An antibody Fv against a Lactobacillaceae YdeI/OmpD-associated family protein

The starting design was an antibody Fv that sat across two largely helical stretches of its target, a YdeI/OmpD-associated family protein from Lactobacillaceae. All structures and outcomes here were computed, and none was confirmed by experiment.

Target, possibly one domain of the protein: MSTAPLSSFEKNIPAVTELLAVDAELQTFFVALTPGYQREWARFIFGTKAQATKERHIEVMKTVFRAGYKSKRAYDSRPDK

Starting design: VH: QVQLQESGPGLVKPSETLSLTCTVSGFSIRNRSWHWVRQAPGKGLEWLGVIDPDEITNYNTPFTSRLTISVDTSKNQFSLKLSSVTAADTAVYYCAREFYLYLDHWGQGTLVTVSS VL: EIVLTQSPDFQSVTPKEKVTITCRASQSVLIPLHWYQQKPDQSPKLLIKHASKLESGIPSRFSGSGSGTDFTLTINSLEAEDAATYYCQQLHPNRLTFGQGTKLEIK

Structure prediction before any mutation:
């Protein structure tokens, strides 16, 4: 996990939106999140250096969104895993 | 199956606090977002606010000073308090569950009349 | 704040007629919007999600389309039970807004 502050990832939010462009429903979901949630996701994806890790984190994000959760922590603590 | 039911007093005096509870059955309220929406007689739908996971709230601008939405996970309930009410707050109040940016389940609504 | 403006506000309609309701967003949005039906004395009911996906149990005479700022709800061959008020809705970023409503009545 990145140690950089959340605010430093605000500039990456447009890149997360762009990553989701091929899946309009997922892109819609992300754009509707508050900036706080958006920065958390941006750090989750862009706070790593390895491309394979970024790709894995993108797929985790898509999974979380398909289940209708706004954050990874809400998804991970869901009552019916 | 998910069911939502509003409850609370149907009559509230002006200047007092309107207080409603939404009881959720068939689904845990944890980790989802829950909304209050109202509808004055003969008027359209008016969004009041939402409570997200981690008890983060967002209120429609006209209500930010008067509205409190809270959750009680042990009772599987969420609640609305609207202070300093006037006749303009007379409406049917609905609770609703958000899924994937839309409101997929609604309570049946409860009429609250503000009258002296 | 994104303002949703519906057209028309009211329409008197005849059974079997094709009816089109529009919803215009004040800003171009990536977010598809959703449509609800509210019959008299009932709660709103979700009809169409993400601009064009029919909710389970909704008759196929209902359809939706649009993107950006302009969205439509179409009823192909209106039935008497479709007399209701219809609302569009969006959620962005943490503010939910409804259109003002379109009331359909049977002539």
């Amino acid at each position: 996990m990145s140690t950089a502050p959340l605010s430093s990832f605000e500039k990456n939010i447009p890149a997360v939106t762009e990553l989701l462009a091929v899946d309009a429903e997922l892109q819609t979901f992300f754009v509707a999140l508050t900036p706080g949630y958006q920065r958390e996701w941006a750090r989750f994806i862009f706070g790593t250096k390895a491309q394979a890790t970024k790709e894995r984190h993108i797929e985790v994000m898509k999974t979380v969104f398909r289940a209708g959760y706004k954050s990874k922590r809400a998804y991970d603590s869901r009552p019916d895993k | 199956q998910v069911q939502l039911q509003e409850s609370g007093p149907g009559l509230v005096k002006p200047s007092e606090t309107l207080s409603l509870t939404c009881t959720v059955s068939g689904f845990s309220i944890r980790n989802r977002s829950w909304h209050w929406v109202r509808q004055a007689p003969g008027k359209g739908l008016e969004w009041l606010g939402v409570i997200d996971p981690d008890e983060i709230t967002n209120y429609n601008t006209p209500f930010t000073s008067r509205l409190t939405i809270s959750v009680d996970t042990s009772k599987n309930q969420f609640s609305l308090k609207l202070s300093s009410v006037t006749a303009a707050d007379t409406a049917v109040y609905y609770c609703a569950r958000e899924f994937y940016l839309y409101l997929d389940h609604w309570g049946q609504g409860t009429l609250v009349t503000v009258s002296s | 704040e994104i303002v949703l403006t519906q057209s028309p506000d009211f329409q008197s309609v005849t059974p079997k007629e094709k009816v089109t309701i529009t919803c215009r967003a004040s800003q171009s949005v990536l977010i598809p919007l959703h449509w609800y039906q509210q019959k008299p004395d009932q709660s709103p009911k979700l009809l169409i999600k993400h601009a064009s996906k029919l909710e389970s149990g909704i008759p196929s005479r209902f359809s939706g389309s649009g993107s950006g700022t302009d969205f439509t709800l179409t009823i192909n061959s209106l039935e008497a039970e479709d007399a209701a008020t219809y609302y569009c809705q969006q959620l962005h970023p943490n503010r939910l807004t409804f259109g003002q409503g379109t009331k359909l009545e049977i002539k």

Numbering is sequential along each chain. Binder residues are marked VH or VL, and unmarked residues belong to the target. The VL loops lay along the stretch from Glu25 to Thr34, while the first two VH loops covered the stretch from Ala67 to Pro79. There, VH Asp52 and VH Glu98 formed salt bridges with Lys70, and VH Asp54 paired with Arg73. CDR-H3 spanned the two regions, with VH Tyr100 and VH Leu101 both resting against Phe29. Each mutant was compared with the baseline, the best design up to that point.

The first mutant, VL p.Pro93Asn in CDR-L3, was far more likely to bind, by the model, and became the baseline. The proline had only grazed Val31 through Thr34, whereas the asparagine made a backbone-to-backbone hydrogen bond with Ala32. Proline lacks an amide hydrogen and restricts the main chain, so the gain probably came from freeing the backbone.

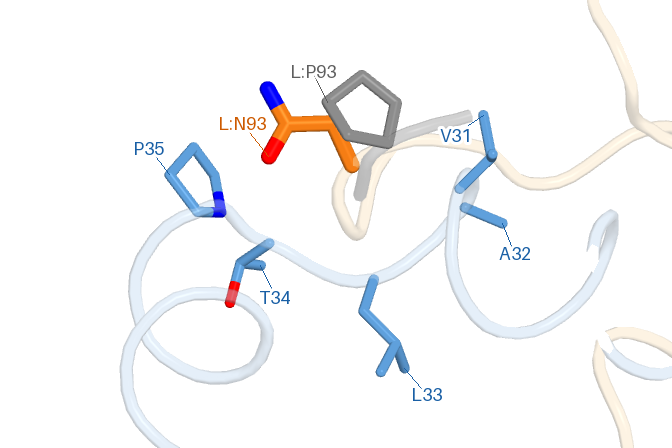
VL p.Pro93Asn near target Val31 to Pro35, with the old side chain gray, the new one orange and target residues blue. These views use one predicted model apiece and draw its polar contacts as dashes; the discussion ignores those that don't recur across predictions.

In CDR-H3, VH p.Tyr100Arg raised the predicted likelihood of binding and was carried forward. The tyrosine had rested on Phe29 and Gly68. Arginine lay against Phe29 and Arg66 and formed a salt bridge with Glu25, although VL His92 lost its hydrogen bond to the Val31 backbone. Either the new charge pairing or the removal of a rigid ring could have helped.

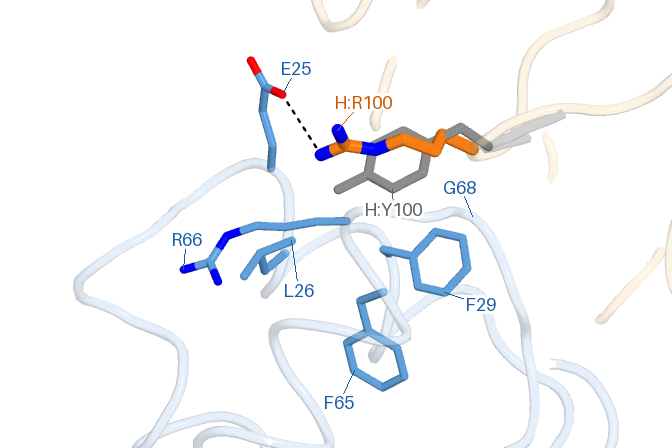
VH p.Tyr100Arg among target Glu25, Phe29, Arg66 and Gly68.

Next door, VH p.Leu101Trp left the design far less likely to bind, by the model, and was dropped. Tryptophan kept the leucine's contacts with Phe29 and Ala32 and reached Leu33 and Lys70. However, VH Phe99 came off Ala67 and Gly68, and VL His50 stopped packing against Glu25. The indole was probably too bulky to fit without unseating its neighbours.

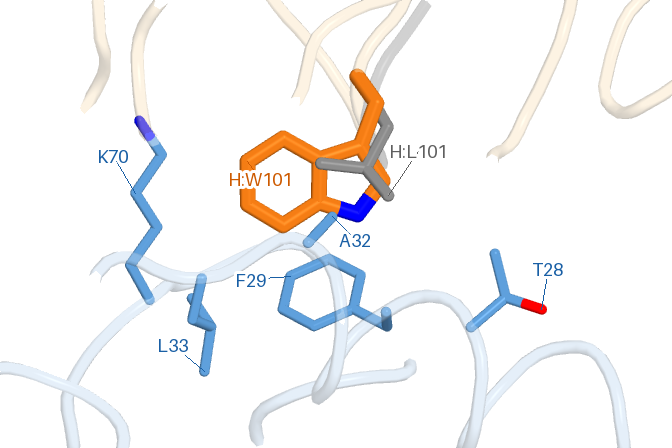
VH p.Leu101Trp with target Phe29, Ala32, Leu33 and Lys70.

With VH p.Asn31Phe in CDR-H1, the modelled chance of binding was about the same, and the baseline stood. Asparagine had packed against Tyr69 and Ala74 and hydrogen-bonded to Ala74 and Ser77. The ring instead covered Tyr69 and Ser77 through Pro79. VH Asp54 gained a hydrogen bond to Tyr37 while VH Asp52 lost its salt bridge, so gains and losses may have cancelled.

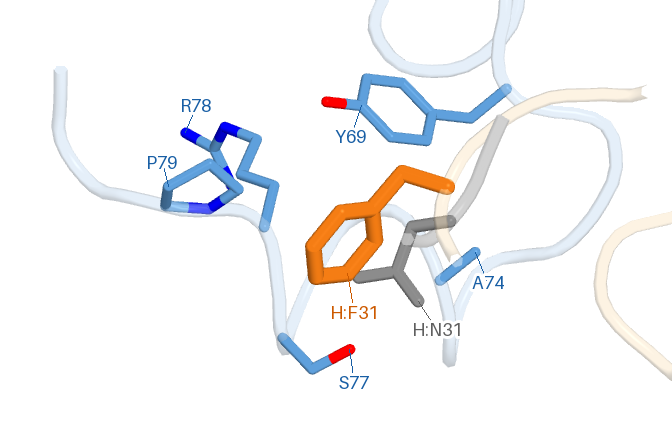
VH p.Asn31Phe beside target Tyr69, Ala74 and Ser77 to Pro79.

The CDR-L1 replacement VL p.Leu30Arg made binding about as likely in the model and was not kept. Leucine's packing against Gln27 and Val31 gave way to a hydrogen bond with Gln27, apparently an even trade.

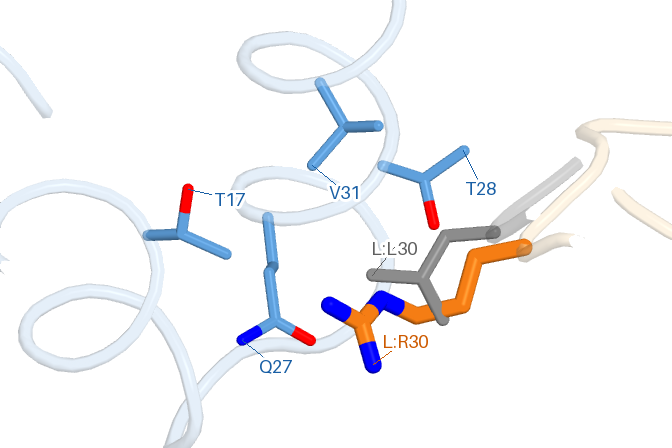
VL p.Leu30Arg near target Gln27, Thr28 and Val31.

VH p.Glu98Gln, in CDR-H3, scarcely moved the predicted likelihood of binding, so glutamate stayed. The neutral amide lost the salt bridge and only brushed Lys70. New hydrogen bonds from VH Arg100 to the backbone of Phe65 and Arg66 may have compensated.

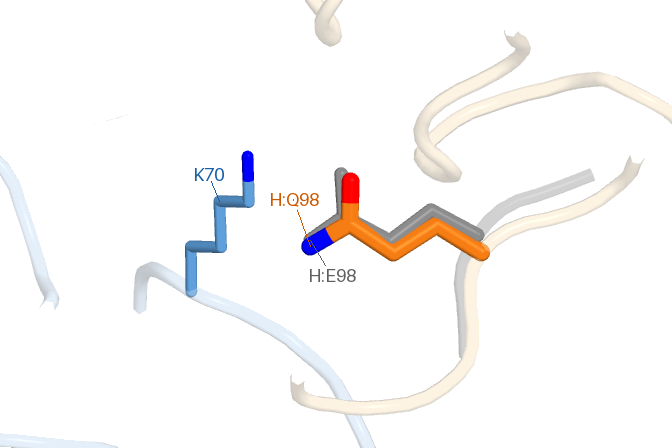
VH p.Glu98Gln beside target Lys70.

A mutant pairing VH p.Asn31Phe with VL p.Pro32Gly in CDR-L1 was more likely to bind, by the model, and both replacements entered the baseline. The phenylalanine again traded hydrogen bonds for packing. Glycine largely gave up the proline's contact with Thr28, which VH Leu101 now met, and VH Arg100 gained a hydrogen bond to the Arg66 backbone. Since phenylalanine alone had been neutral, the glycine seemed to matter, perhaps by letting the loops settle, though it may have needed its partner.

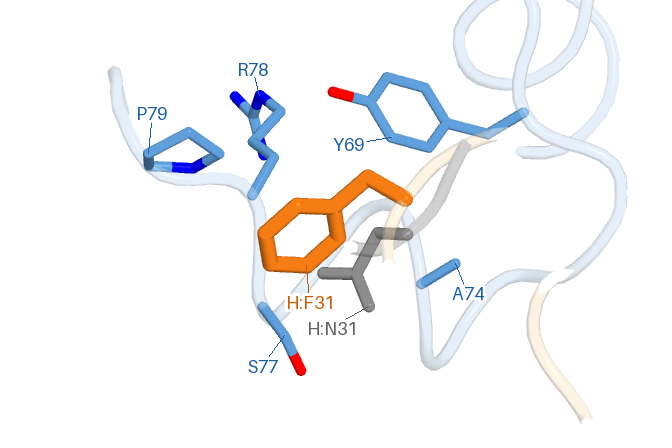
VH p.Asn31Phe in the double mutant, with target Tyr69, Ala74 and Ser77 to Pro79.

Together, VH p.Phe31Tyr and VL p.Leu30Asn left the computed chance of binding essentially unchanged, and neither was retained. Tyrosine kept the ring's packing except at Arg78 and added a hydrogen bond to the Ser77 backbone. Asparagine held Thr28 but lost the leucine's contacts with Gln27 and Val31.

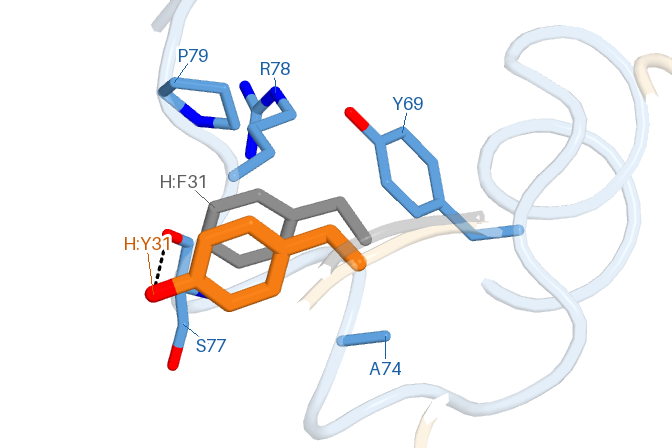
VH p.Phe31Tyr with target Tyr69 and Ser77 to Pro79.

The model found VH p.Leu101Ile about as likely to bind as the baseline, which stayed. Isoleucine touched Thr28, Phe29 and Ala32 just as leucine had, consistent with a site suited to an aliphatic side chain of that size.

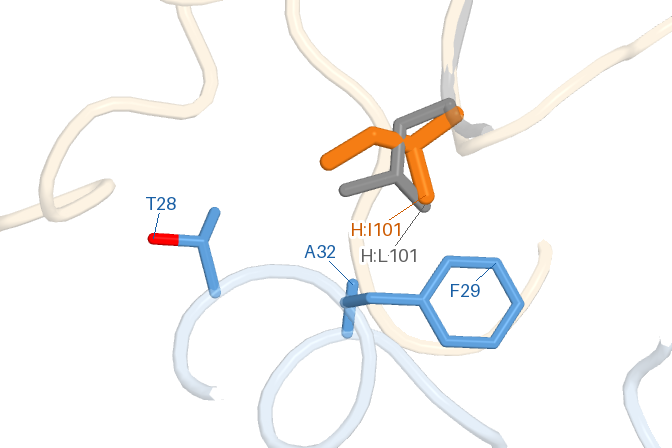
VH p.Leu101Ile against target Thr28, Phe29 and Ala32.

Combining VH p.Asp54Glu in CDR-H2 with VL p.Asn93Gly made no real difference to predicted binding, and the pair was set aside. Glutamate preserved the salt bridge to Arg73 but not the hydrogen bond to Tyr37. Glycine made the same backbone bond to Ala32 as asparagine, supporting the idea that the earlier gain came from removing proline.

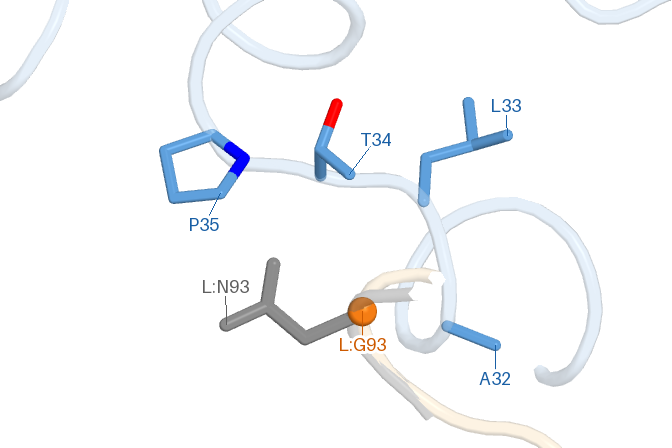
VL p.Asn93Gly alongside target Ala32 to Pro35.

The mutant carrying VH p.Asp54Gly and VH p.Arg100Gly was about equally likely to bind, by the model, and was not adopted. The aspartate's bonds to Tyr37 and Arg73 vanished, and the arginine's contacts, including the Glu25 salt bridge, dwindled to a faint touch on Phe29. VH Asp52 regained Lys70, and VH Phe27 and VH Ser28 settled against Pro79. These may have compensated, or arginine's earlier advantage may have owed much to losing tyrosine.

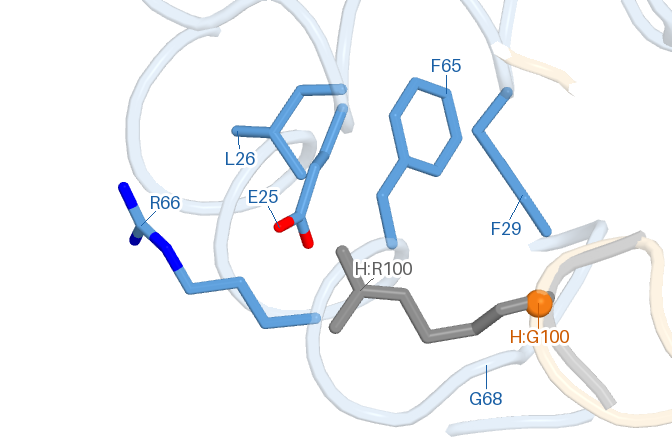
VH p.Arg100Gly among target Glu25, Phe29, Arg66 and Gly68.

After VH p.Phe31Gly with VL p.Ile31Lys in CDR-L1, the modelled likelihood of binding stayed level, and the baseline was kept. Glycine surrendered the ring's packing. Lysine preserved the isoleucine's backbone hydrogen bond to Thr28 but not its contacts with Ala24 and Glu25. VH Asp52 recovered its salt bridge, but hydrogen bonds were lost elsewhere, and the contacts did not readily explain the tolerance.

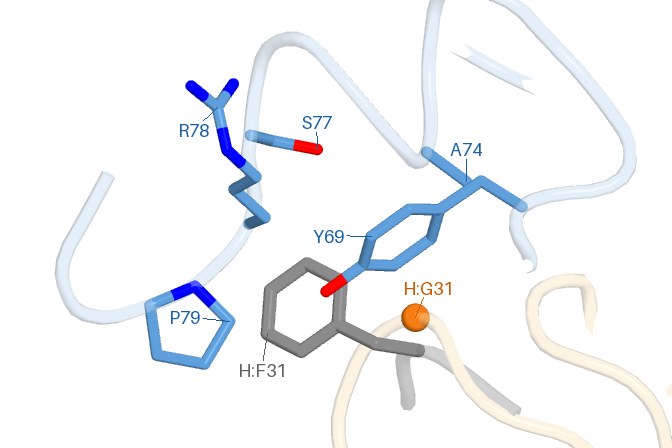
VH p.Phe31Gly near target Tyr69, Ala74 and Ser77 to Pro79.

In CDR-L3, VL p.His92Trp was neither clearly more nor less likely to bind in the model, so histidine remained. The larger ring stayed on Val31 and Ala32 and extended to Thr28, while VL Leu30 lost Gln27. There seemed to be room for bulk here, but little reward.

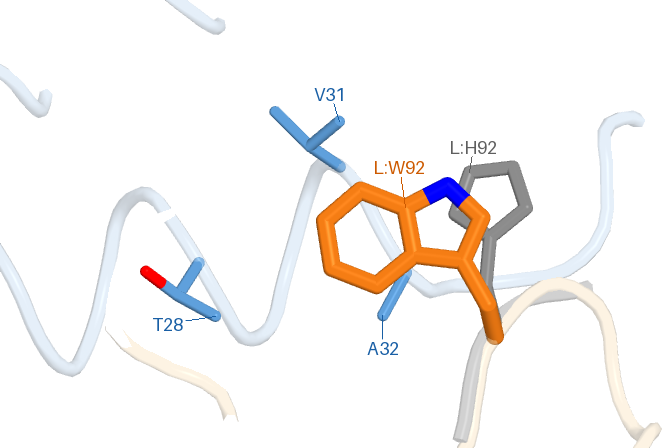
VL p.His92Trp with target Thr28, Val31 and Ala32.

VH p.Phe31Trp plus VH p.Asp54Tyr gave much the same predicted chance of binding and went no further. Tryptophan kept Ser77 but shifted from Tyr69, Arg78 and Pro79 to Arg73 and Ala74. Tyrosine exchanged the aspartate's polar bonds for packing against Tyr37 and a hydrogen bond to Ser71. This patch appeared to accept alternative arrangements.

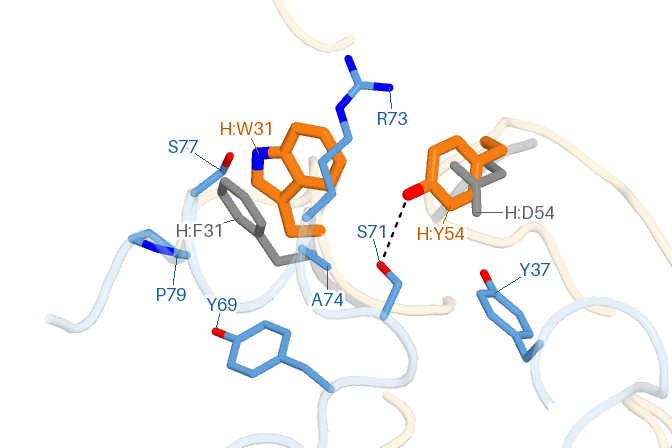
VH p.Phe31Trp and VH p.Asp54Tyr with target Tyr37, Ser71, Arg73, Ala74 and Ser77.

A charge reversal in CDR-H1, VH p.Arg32Glu, left binding about as likely by the model and was not taken up. Arginine had hydrogen-bonded to the backbone of Ala67 and Gly68 and leaned on Tyr69, whereas glutamate hardly reached Tyr69. VH Phe31 also lost much of its packing while picking up Ala74. The contacts did not show why this cost so little.

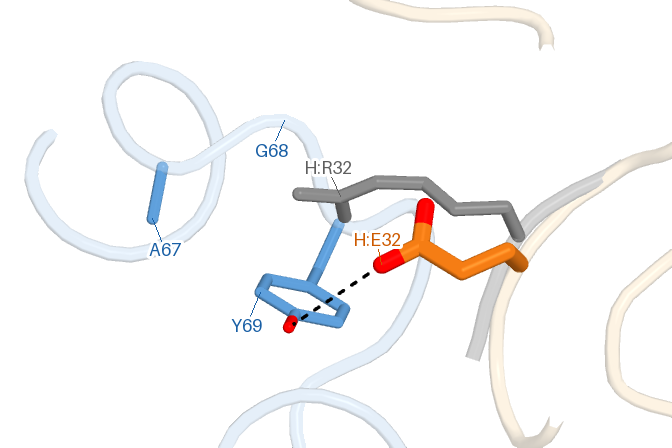
VH p.Arg32Glu beside target Ala67, Gly68 and Tyr69.

For VH p.Phe99Asn in CDR-H3 with VL p.Lys53Arg in CDR-L2, the computed likelihood of binding was close to that of the baseline, which held. Asparagine only skimmed Gly68, where phenylalanine had covered Ala67 and Gly68, and VH Arg100 lost hold of Arg66. The new VL arginine conserved the lysine's charge and its salt bridge to Glu25.

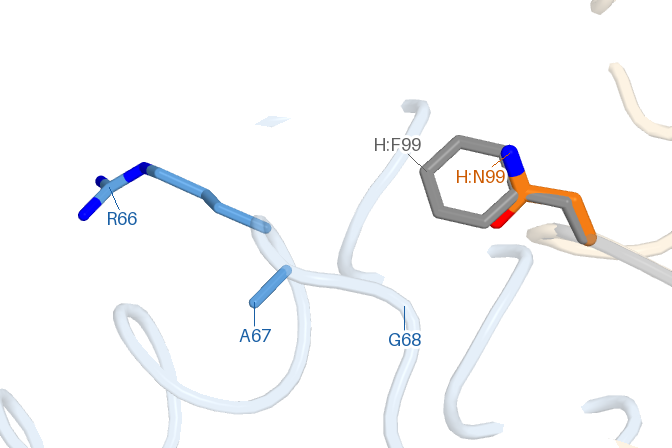
VH p.Phe99Asn near target Arg66, Ala67 and Gly68.

The best design overall carried VH p.Asn31Phe, VH p.Tyr100Arg, VL p.Pro32Gly and VL p.Pro93Asn. By the model it was far more likely to bind than the start, and its interface was predicted with confidence.

Final design: VH: QVQLQESGPGLVKPSETLSLTCTVSGFSIRFRSWHWVRQAPGKGLEWLGVIDPDEITNYNTPFTSRLTISVDTSKNQFSLKLSSVTAADTAVYYCAREFRLYLDHWGQGTLVTVSS VL: EIVLTQSPDFQSVTPKEKVTITCRASQSVLIGLHWYQQKPDQSPKLLIKHASKLESGIPSRFSGSGSGTDFTLTINSLEAEDAATYYCQQLHNNRLTFGQGTKLEIK

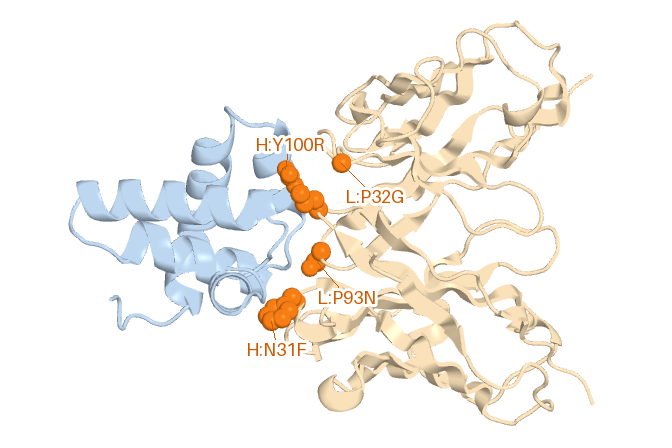
The whole final complex, with the target pale blue, the binder pale orange and side chains that differ from the start as orange spheres.

The predictions favored, above all, a good fit to the target helix around Thr28, Phe29 and Ala32. That meant a backbone at VL 93 able to hydrogen-bond with Ala32, which asparagine and glycine both offered, and a medium aliphatic side chain at VH 101, either leucine or isoleucine. Arginine was preferred to tyrosine at VH 100, near Glu25, though its salt bridge was dispensable in one double mutant. Glycine was preferred to proline at VL 32, at least alongside VH Phe31.

Around that centre, the favored design placed an aromatic ring at VH 31 against Tyr69 and Pro79, acids at VH 54 and VH 98 opposite Arg73 and Lys70, and a basic residue at VL 53 opposite Glu25. The replacements tried at these positions were tolerated, often in pairs, so their exact identity appeared less critical. The predictions argued against proline at VL 93, probably against proline at VL 32, and strongly against the bulk of tryptophan at VH 101.